A proline in an exposed loop is the landmark of this site on a bacterial protein, Peptidase S1 and S6 chymotrypsin/Hap. The site also takes in an arginine-bearing loop and a neighbouring strand.

Target sequence: MYEGIPRVVMPLGRVGPNGVNLLGTCFLLPNRGWFATASHVTENDDRNLVVLIPEEESLSNYQDTTKKDVKMINAKIIKTDPIHDTTIIEINADVNSTIKIGSLDSVSVNENVVLFGYPHANHGRKVLTSQTTTIGAKILLDNSGIKSKHAVVNIQTKPGQSGSPVFSIRNSSIVGILIGSYAPQKSGGISIGGIDPQTLHQTSHMVSAEYILRMIK

Starting minibinder, 94 residues: SVSLDFRLKDGDNDELFAKEDELEDALEDAEDDDDDDDDDAEAKAAEAFEDFFEALADAVDGNFVVSFPLFAGDDADKLDFMRDFLREFRRRLQ

Predicted structure:
Amino acid sequence: MYEGIPRVVMPLGRVGPNGVNLLGTCFLLPNRGWFATASHVTENDDRNLVVLIPEEESLSNYQDTTKKDVKMINAKIIKTDPIHDTTIIEINADVNSTIKIGSLDSVSVNENVVLFGYPHANHGRKVLTSQTTTIGAKILLDNSGIKSKHAVVNIQTKPGQSGSPVFSIRNSSIVGILIGSYAPQKSGGISIGGIDPQTLHQTSHMVSAEYILRMIK
Amino acid sequence: SVSLDFRLKDGDNDELFAKEDELEDALEDAEDDDDDDDDDAEAKAAEAFEDFFEALADAVDGNFVVSFPLFAGDDADKLDFMRDFLREFRRRLQ
């Protein structure tokens, strides 16, 4: 199932006067040329937005960090749901995913999940990574008076992983979209060696993939 | 280095070539030894480049394949990158 993930999970970037700046992660949907990502990754701006196409087609292959060439395809935002932090983008290519998109309703606390994304984008490294964890909690978060289904995982994630799909291993389906790491506000001005202790033990949140399903019908 | 692989749509590409001219003019201005505001001249060149790339992406027939670094360095690298991009664009149109 996961061997073909490089054909589904791709970096999302923006071309600027200094090259391409990676913004986060996106993943291919059943609709022709459609990808999902987190809305905050694009900031509702598709000017010079691009999807980077990984050269490796199998998760088992070495990813060559010495190659400077990257294939990109121009992308446009076609739908945004800022309440649930989800965005659909489109490229002009005849590609689609057959991976089932589900919901956090189908997972239990302490269930194993796996996420795929590009955590090191801001260091010029386009490397797809896999990270296995468990659902730590299922929560409702309020956004503009609307309660939204989220899950907590007890791992730290990097900004480049925002928009990553989260798979239920048991269900073989995408159940969530990674929003990013959560750190509570400063711990009352306490510092240990110039480091705020709250930043050392972050959790990460995902939004239910059901909100993507609502956007692609 | 920059490498481009694209094909323009049949028909009128006047907006693309207007944006190319604006970029060239902005890059010439950024090279001018007038010392009043080098950051402002680079900002104008950067905006012209973003406009040019947008127009190019709209004018391309099919896939638009580029090759260049994921991160570029300081401001000097920006001007060099934009010049290299424009040079490769013109080479590709030959």
């Amino acid at each position: 199932m996961y061997e073909g993930i490089p054909r589904v999970v791709m970096p999302l970037g923006r071309v600027g006067p200094n090259g391409v700046n990676l913004l986060g992660t996106c993943f291919l949907l059943p609709n022709r040329g459609w990808f999902a990502t987190a809305s905050h990754v694009t900031e509702n701006d598709d000017r010079n937005l691009v999807v980077l196409i990984p050269e490796e087609e199998s998760l088992s292959n070495y990813q060559d960090t010495t190659k400077k060439d990257v294939k990109m395809i121009n992308a446009k935002i076609i739908k945004t749901d800022p309440i649930h932090d989800t965005t659909i983008i489109e490229i002009n290519a005849d590609v689609n995913s057959t991976i089932k998109i589900g919901s956090l309703d189908s997972v239990s606390v302490n269930e194993n999940v796996v996420l795929f994304g590009y955590p090191h984008a801001n260091h010029g490294r386009k490397v797809l990574t896999s990270q296995t964890t468990t659902i730590g909690a299922k929560i409702l978060l309020d956004n503009s008076g609307i309660k939204s289904k989220h899950a907590v995982v007890n791992i730290q994630t990097k900004p480049g992983q925002s928009g990553s799909p989260v798979f239920s291993i048991r269900n073989s389906s995408i159940v969530g979209i990674l929003i990013g790491s959560y750190a509570p506000q400063k711990s009352g001005g306490i510092s240990i060696g110039g480091i705020d202790p709250q930043t050392l033990h972050q959790t990460s949140h995902m939004v239910s993939a059901e909100y993507i399903l609502r956007m692609i019908k | 280095s920059v490498s481009l692989d694209f094909r323009l749509k049949d028909g009128d590409n006047d907006e693309l070539f207007a944006k190319e001219d604006e970029l060239e003019d902005a890059l010439e201005d950024a090279e001018d030894d007038d010392d009043d505001d080098d950051d402002d001249a680079e900002a104008k060149a950067a905006e012209a480049f973003e406009d040019f790339f947008e127009a190019l992406a709209d004018a391309v027939d099919g896939n638009f394949v580029v090759s260049f670094p994921l991160f570029a360095g300081d401001d000097a690298d920006k001007l060099d990158f934009m010049r290299d991009f424009l040079r490769e664009f013109r080479r590709r149109l030959q």

All structures and outcomes were computed from predicted interfaces rather than measured. Throughout, changed positions belong to the binder and their contact partners to the target. The starting design served as the first lead.

The first mutant changed A to E at position 46, F to P at 49, E to D at 50 and F to L at 53, on a helix covering target V15, G16, P17, R47 and N48. According to the model, binding likely diminished greatly, and no reliable pose emerged. Proline may have disrupted the helix, although its effect was not isolated.

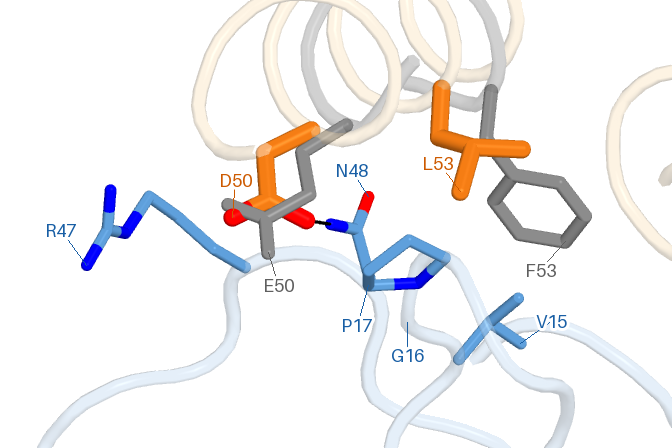
E to D at 50 and F to L at 53 near target V15, P17, R47 and N48, with old side chains gray, new ones orange and target residues blue. Throughout, dashed lines are the polar contacts of just the one model drawn; the text follows the consensus of the predictions, so the two can differ.

Next came A to Y at position 57, F to H at 71, A to Q at 72 and K to W at 78. A57 had rested on N74 and K78 on P17 and N18, while the other two grazed N18. As modelled, the set appeared to impair binding. H71 gained hydrogen bonds to N18 and V20, perhaps outweighed by binder E54 losing its bond to N48 and V65 leaving K71.

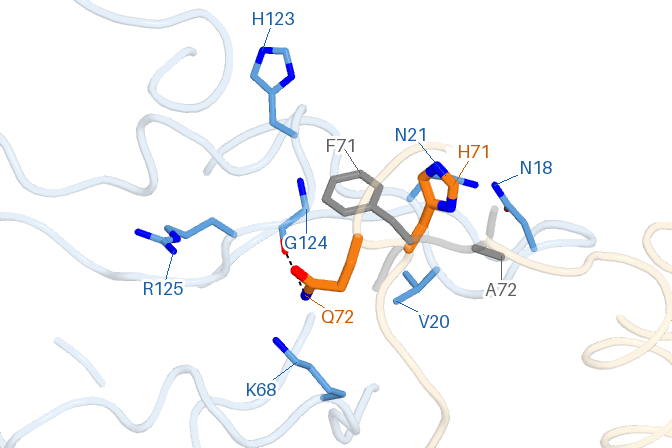
F to H at 71 and A to Q at 72 near target N18, V20 and G124.

D to S at position 51 and L to A at 70 replaced a salt bridge to R47 and packing against V20, V70, G124 and K126. On balance, predicted binding held steady. A70 made only glancing contact, but S51 hydrogen-bonded to R47 and binder F71 reached L22, possibly compensating.

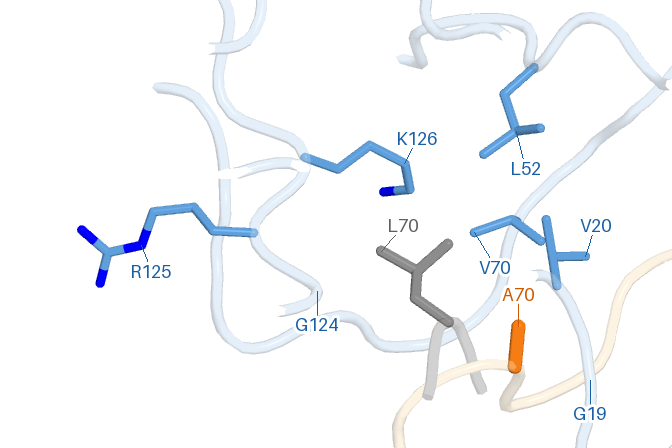
L to A at 70 near target V20, V70, G124 and K126.

A to L at position 46 enlarged a residue lying against P17. The model indicated much weaker binding and could not place the binder with confidence. There was probably room for only a small side chain.

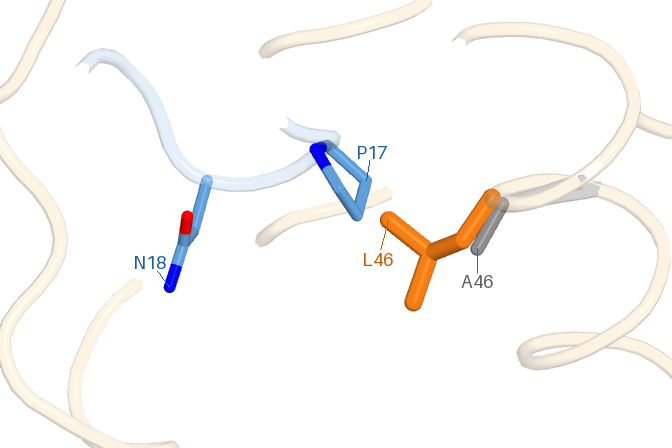
A to L at 46, laid onto the earlier design's pose, beside target P17 and N18.

E to F at position 54 replaced a residue that paired with R47 and hydrogen-bonded to N48. This appeared to impair modelled binding. F54 lay against R47 and kept the N48 bond, but binder E50 also lost its salt bridge. Losing both charge pairs may have outweighed new backbone bonds to M72 and V70.

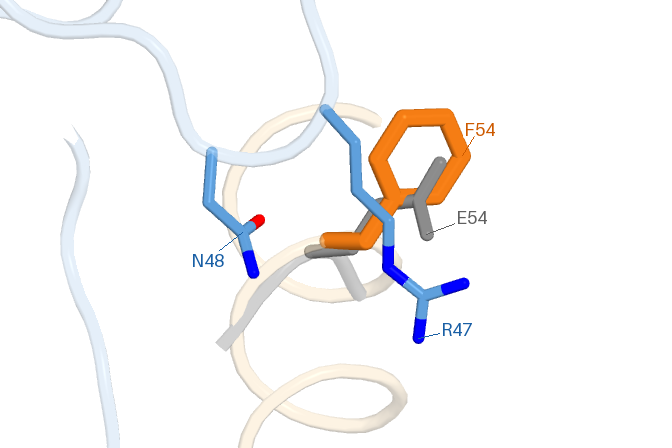
E to F at 54 beside target R47 and N48.

Another mutant combined E to N at position 54, S to N at 67, P to L at 69 and A to H at 72. Besides E54's contacts, S67 had bonded to D69; the others had only skimmed the proline loop region. The predicted result was that binding deteriorated. L69 reached K68, but the R47 salt bridge from position 54 and the D69 bond disappeared, plausibly the greater cost.

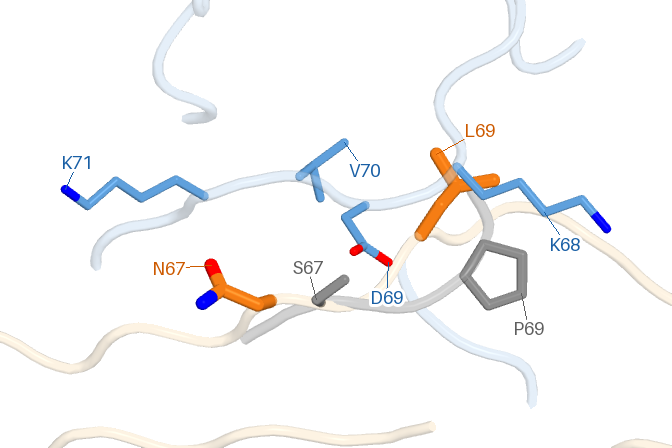
P to L at 69 and S to N at 67 near target K68, D69, V70 and K71.

F to L at position 49 accompanied K to R at 78. F49 had covered V15, G16 and P17, and K78 had met P17 and N18. By the model's account, binding likely fell sharply. R78 kept both partners, whereas L49 retained only P17, suggesting that the aromatic ring's breadth mattered.

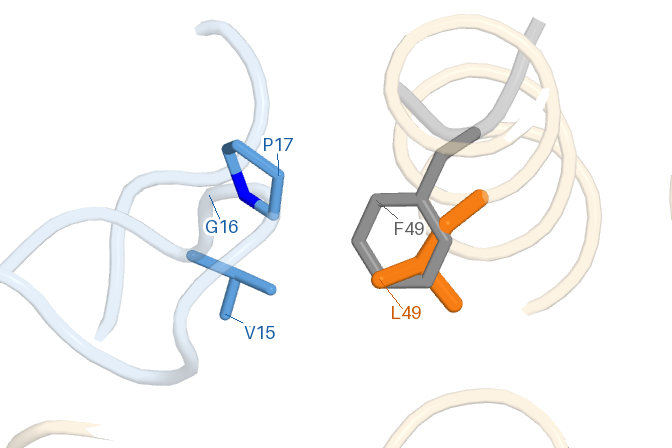
F to L at 49 beside target V15, G16 and P17.

Aromatic side chains entered through A to F at position 46, E to Y at 47, V to W at 66 and M to W at 82. The originals had contacted P17, R47, M72 and P17, respectively. Modelled binding appeared severely impaired, with no dependable pose. Crowding at 46 could have sufficed, given the earlier leucine.

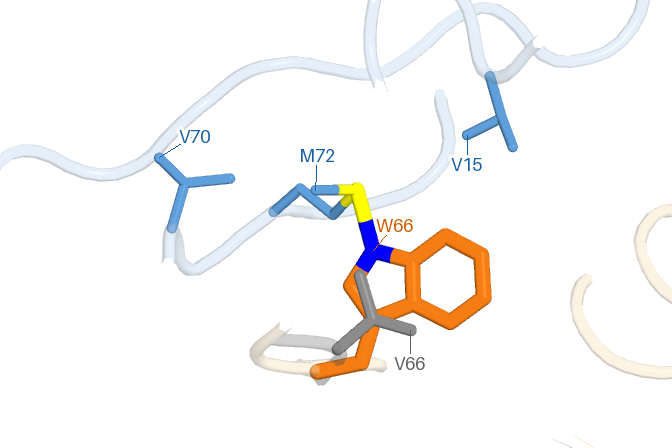
V to W at 66 near target V15, V70 and M72.

The following mutant carried F to Q at position 49, E to Q at 50, L to I at 70 and M to I at 82. F49, E50 and M82 had surrounded P17, while L70 had lain against V20 and V70. Overall, predicted binding deteriorated greatly. The pose was too uncertain to interpret, although losing F49's ring was again a plausible cause.

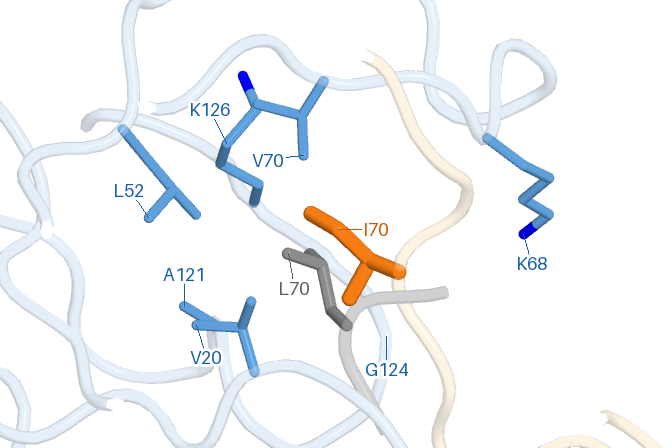
L to I at 70 near target V20, L52, V70 and K126.

F to Y at position 81 added a hydroxyl to a ring spanning P17, N18 and G19. The model suggested that binding diminished. Y81 retained only N18, perhaps because accommodating the polar group displaced the ring.

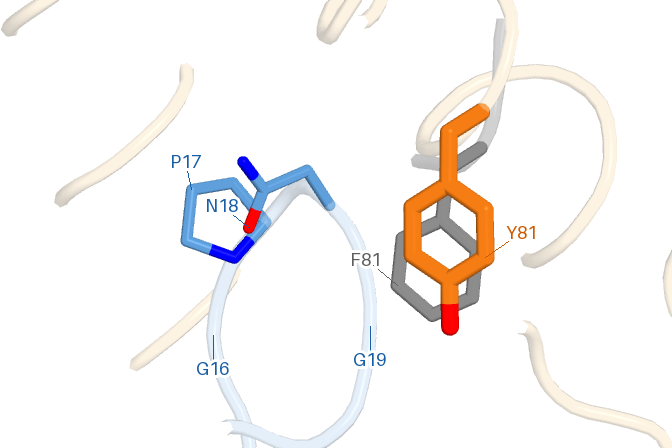
F to Y at 81 beside target P17, N18 and G19.

A to S at position 57 and F to L at 64 altered one residue resting on N74 and another brushing M72 and I73. The pair appeared to enhance modelled binding, and this mutant became the current lead. S57 scarcely met N74, but L64 packed against it and bonded to its backbone, while binder N63 engaged N92. Longer strand pairing probably helped, though neither change was tested alone.

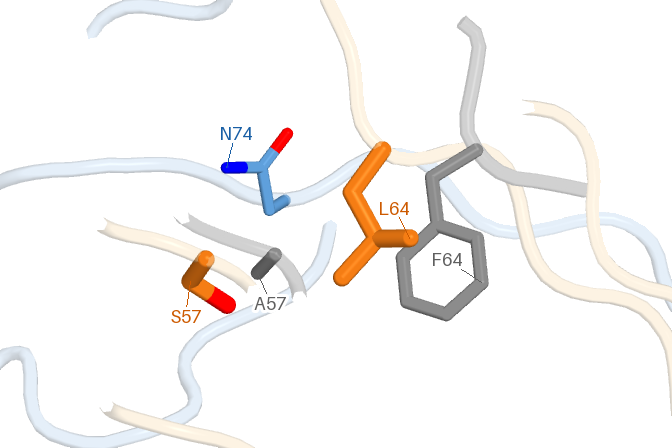
F to L at 64 and A to S at 57 beside target N74.

On that background, M to Q at position 82 replaced a nonpolar neighbour of P17. Predicted binding improved, and the change was carried forward. Q82 preserved the packing and hydrogen-bonded to the P17 backbone. Glutamine's amide, on a side chain of similar length, likely supplied a donor that methionine lacked.

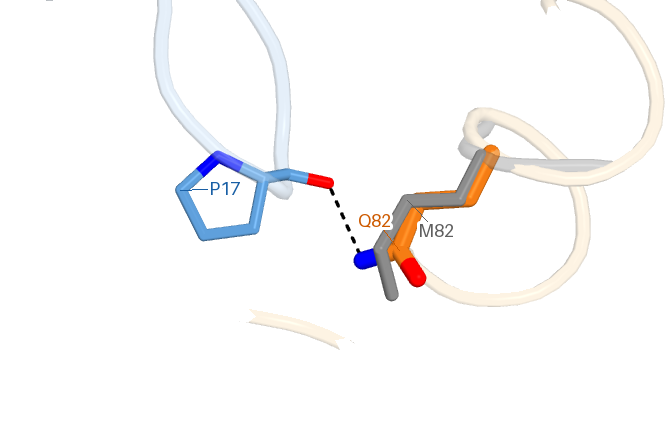
M to Q at 82 beside target P17.

S to E at position 1, E to R at 54, L to I at 64 and V to F at 66 came next. S1 had grazed D69, E54 had paired with R47, and L64 and V66 had bonded to N74 and M72. The model pointed to far weaker binding. Those strand bonds survived and F66 added packing on V15 and V50, but R54 placed positive charge beside R47, making repulsion the likeliest explanation.

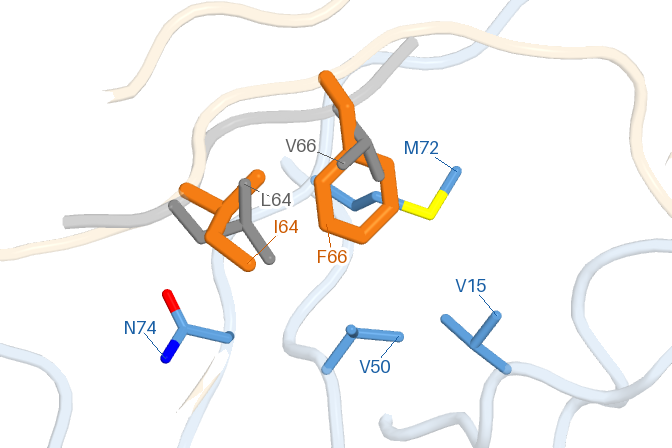
V to F at 66 and L to I at 64 near target V15, V50, M72 and N74.

A further mutant changed E to Q at position 54, S to T at 67, F to L at 68 and F to Q at 71. E54 had engaged R47 and N48, S67 had bonded to V70, F68 had covered V15, G19, V20 and M72, and F71 had met G124. In the model, binding appeared enhanced, and this became the current lead. Q54 added a bond to N48, T67 packed against D69 and V70, L68 kept V15 and M72, and Q71 paired with the V20 backbone. The new hydrogen bonds may together have outweighed the lost salt bridge and aromatic packing.

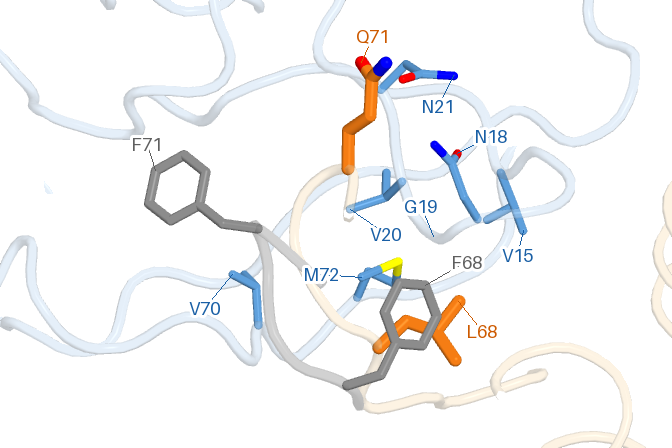
F to L at 68 and F to Q at 71 near target V15, V20, N21 and M72.

F to W at position 53, G to D at 62, L to Q at 70 and K to Y at 78 followed. F53 had covered V15, N48 and V50, G62 had skimmed N92, L70 had rested on L22 and V70, and K78 on N18. Here predicted binding deteriorated steeply. W53 and Y78 kept their partners and D62 bonded to N92, but Q70 lost its packing and binder Q54 lost a bond to N48. Since alanine had earlier been tolerated at 70, glutamine's polarity or bulk elsewhere may have mattered more than lost packing.

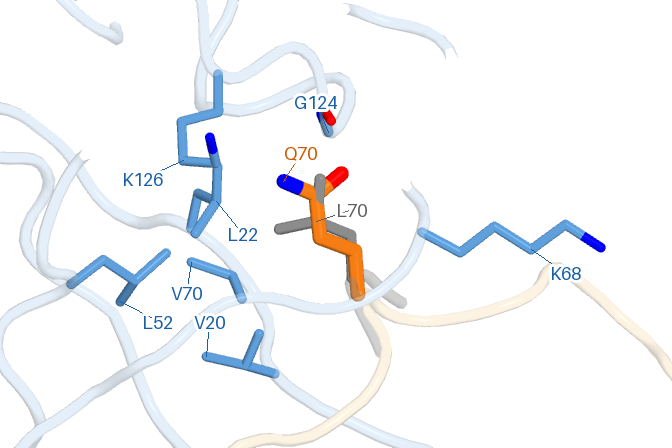
L to Q at 70 near target L22, K68 and V70.

S to G at position 1 and V to I at 65 altered a hydrogen-bond partner of D69 and a residue lying on K71. By the model's estimate, binding was likely unaffected, and the current lead stood. G1 bonded to D69 through a backbone group and I65 still met K71, apparently preserving the interface.

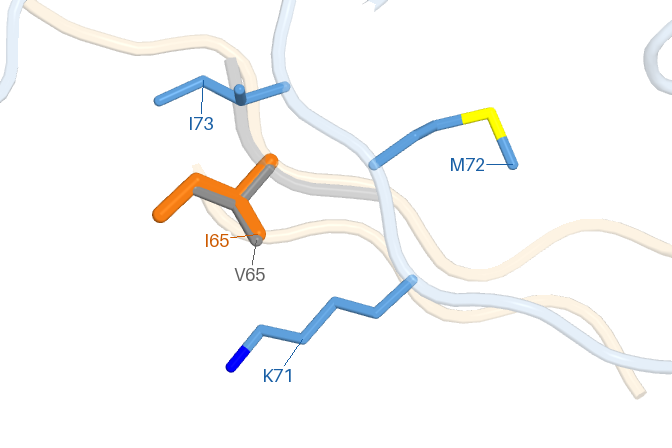
V to I at 65 beside target K71, M72 and I73.

The best design thus carried Q54, S57, L64, T67, L68, Q71 and Q82, and was predicted to bind far better than the start, with a confidently modelled interface.

Final sequence: SVSLDFRLKDGDNDELFAKEDELEDALEDAEDDDDDDDDDAEAKAAEAFEDFFQALSDAVDGNLVVTLPLQAGDDADKLDFQRDFLREFRRRLQ

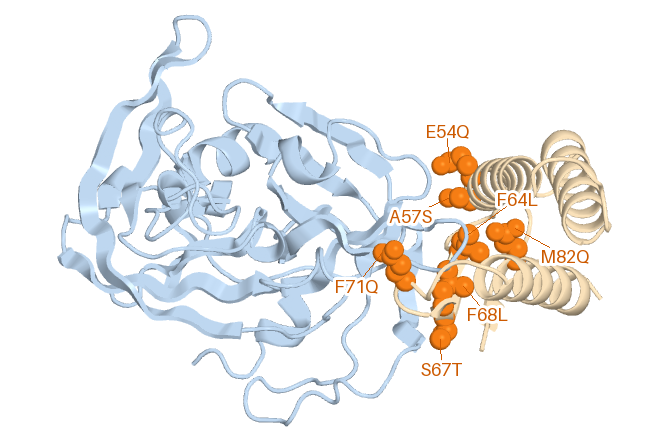
The final complex, with the target pale blue, the binder pale orange and side chains differing from the start as orange spheres.

The predictions favored a close fit around target P17: a small alanine at binder position 46, phenylalanines at 49 and 81, and a hydrogen-bonding glutamine at 82. They also favored backbone pairing of binder L64, V66 and L68 with target N74, M72 and V70, continued by a loop bonding to target V20 and N18. Near target R47 and N48, the preferred arrangement was acidic D51, aromatic F53 and polar Q54, although their individual contributions were not isolated. Bulk at 46, phenylalanine at 54 and tyrosine at 81 were each disfavored alone. Combined changes argued, less directly, against removing the ring at 49 or placing positive charge at 54.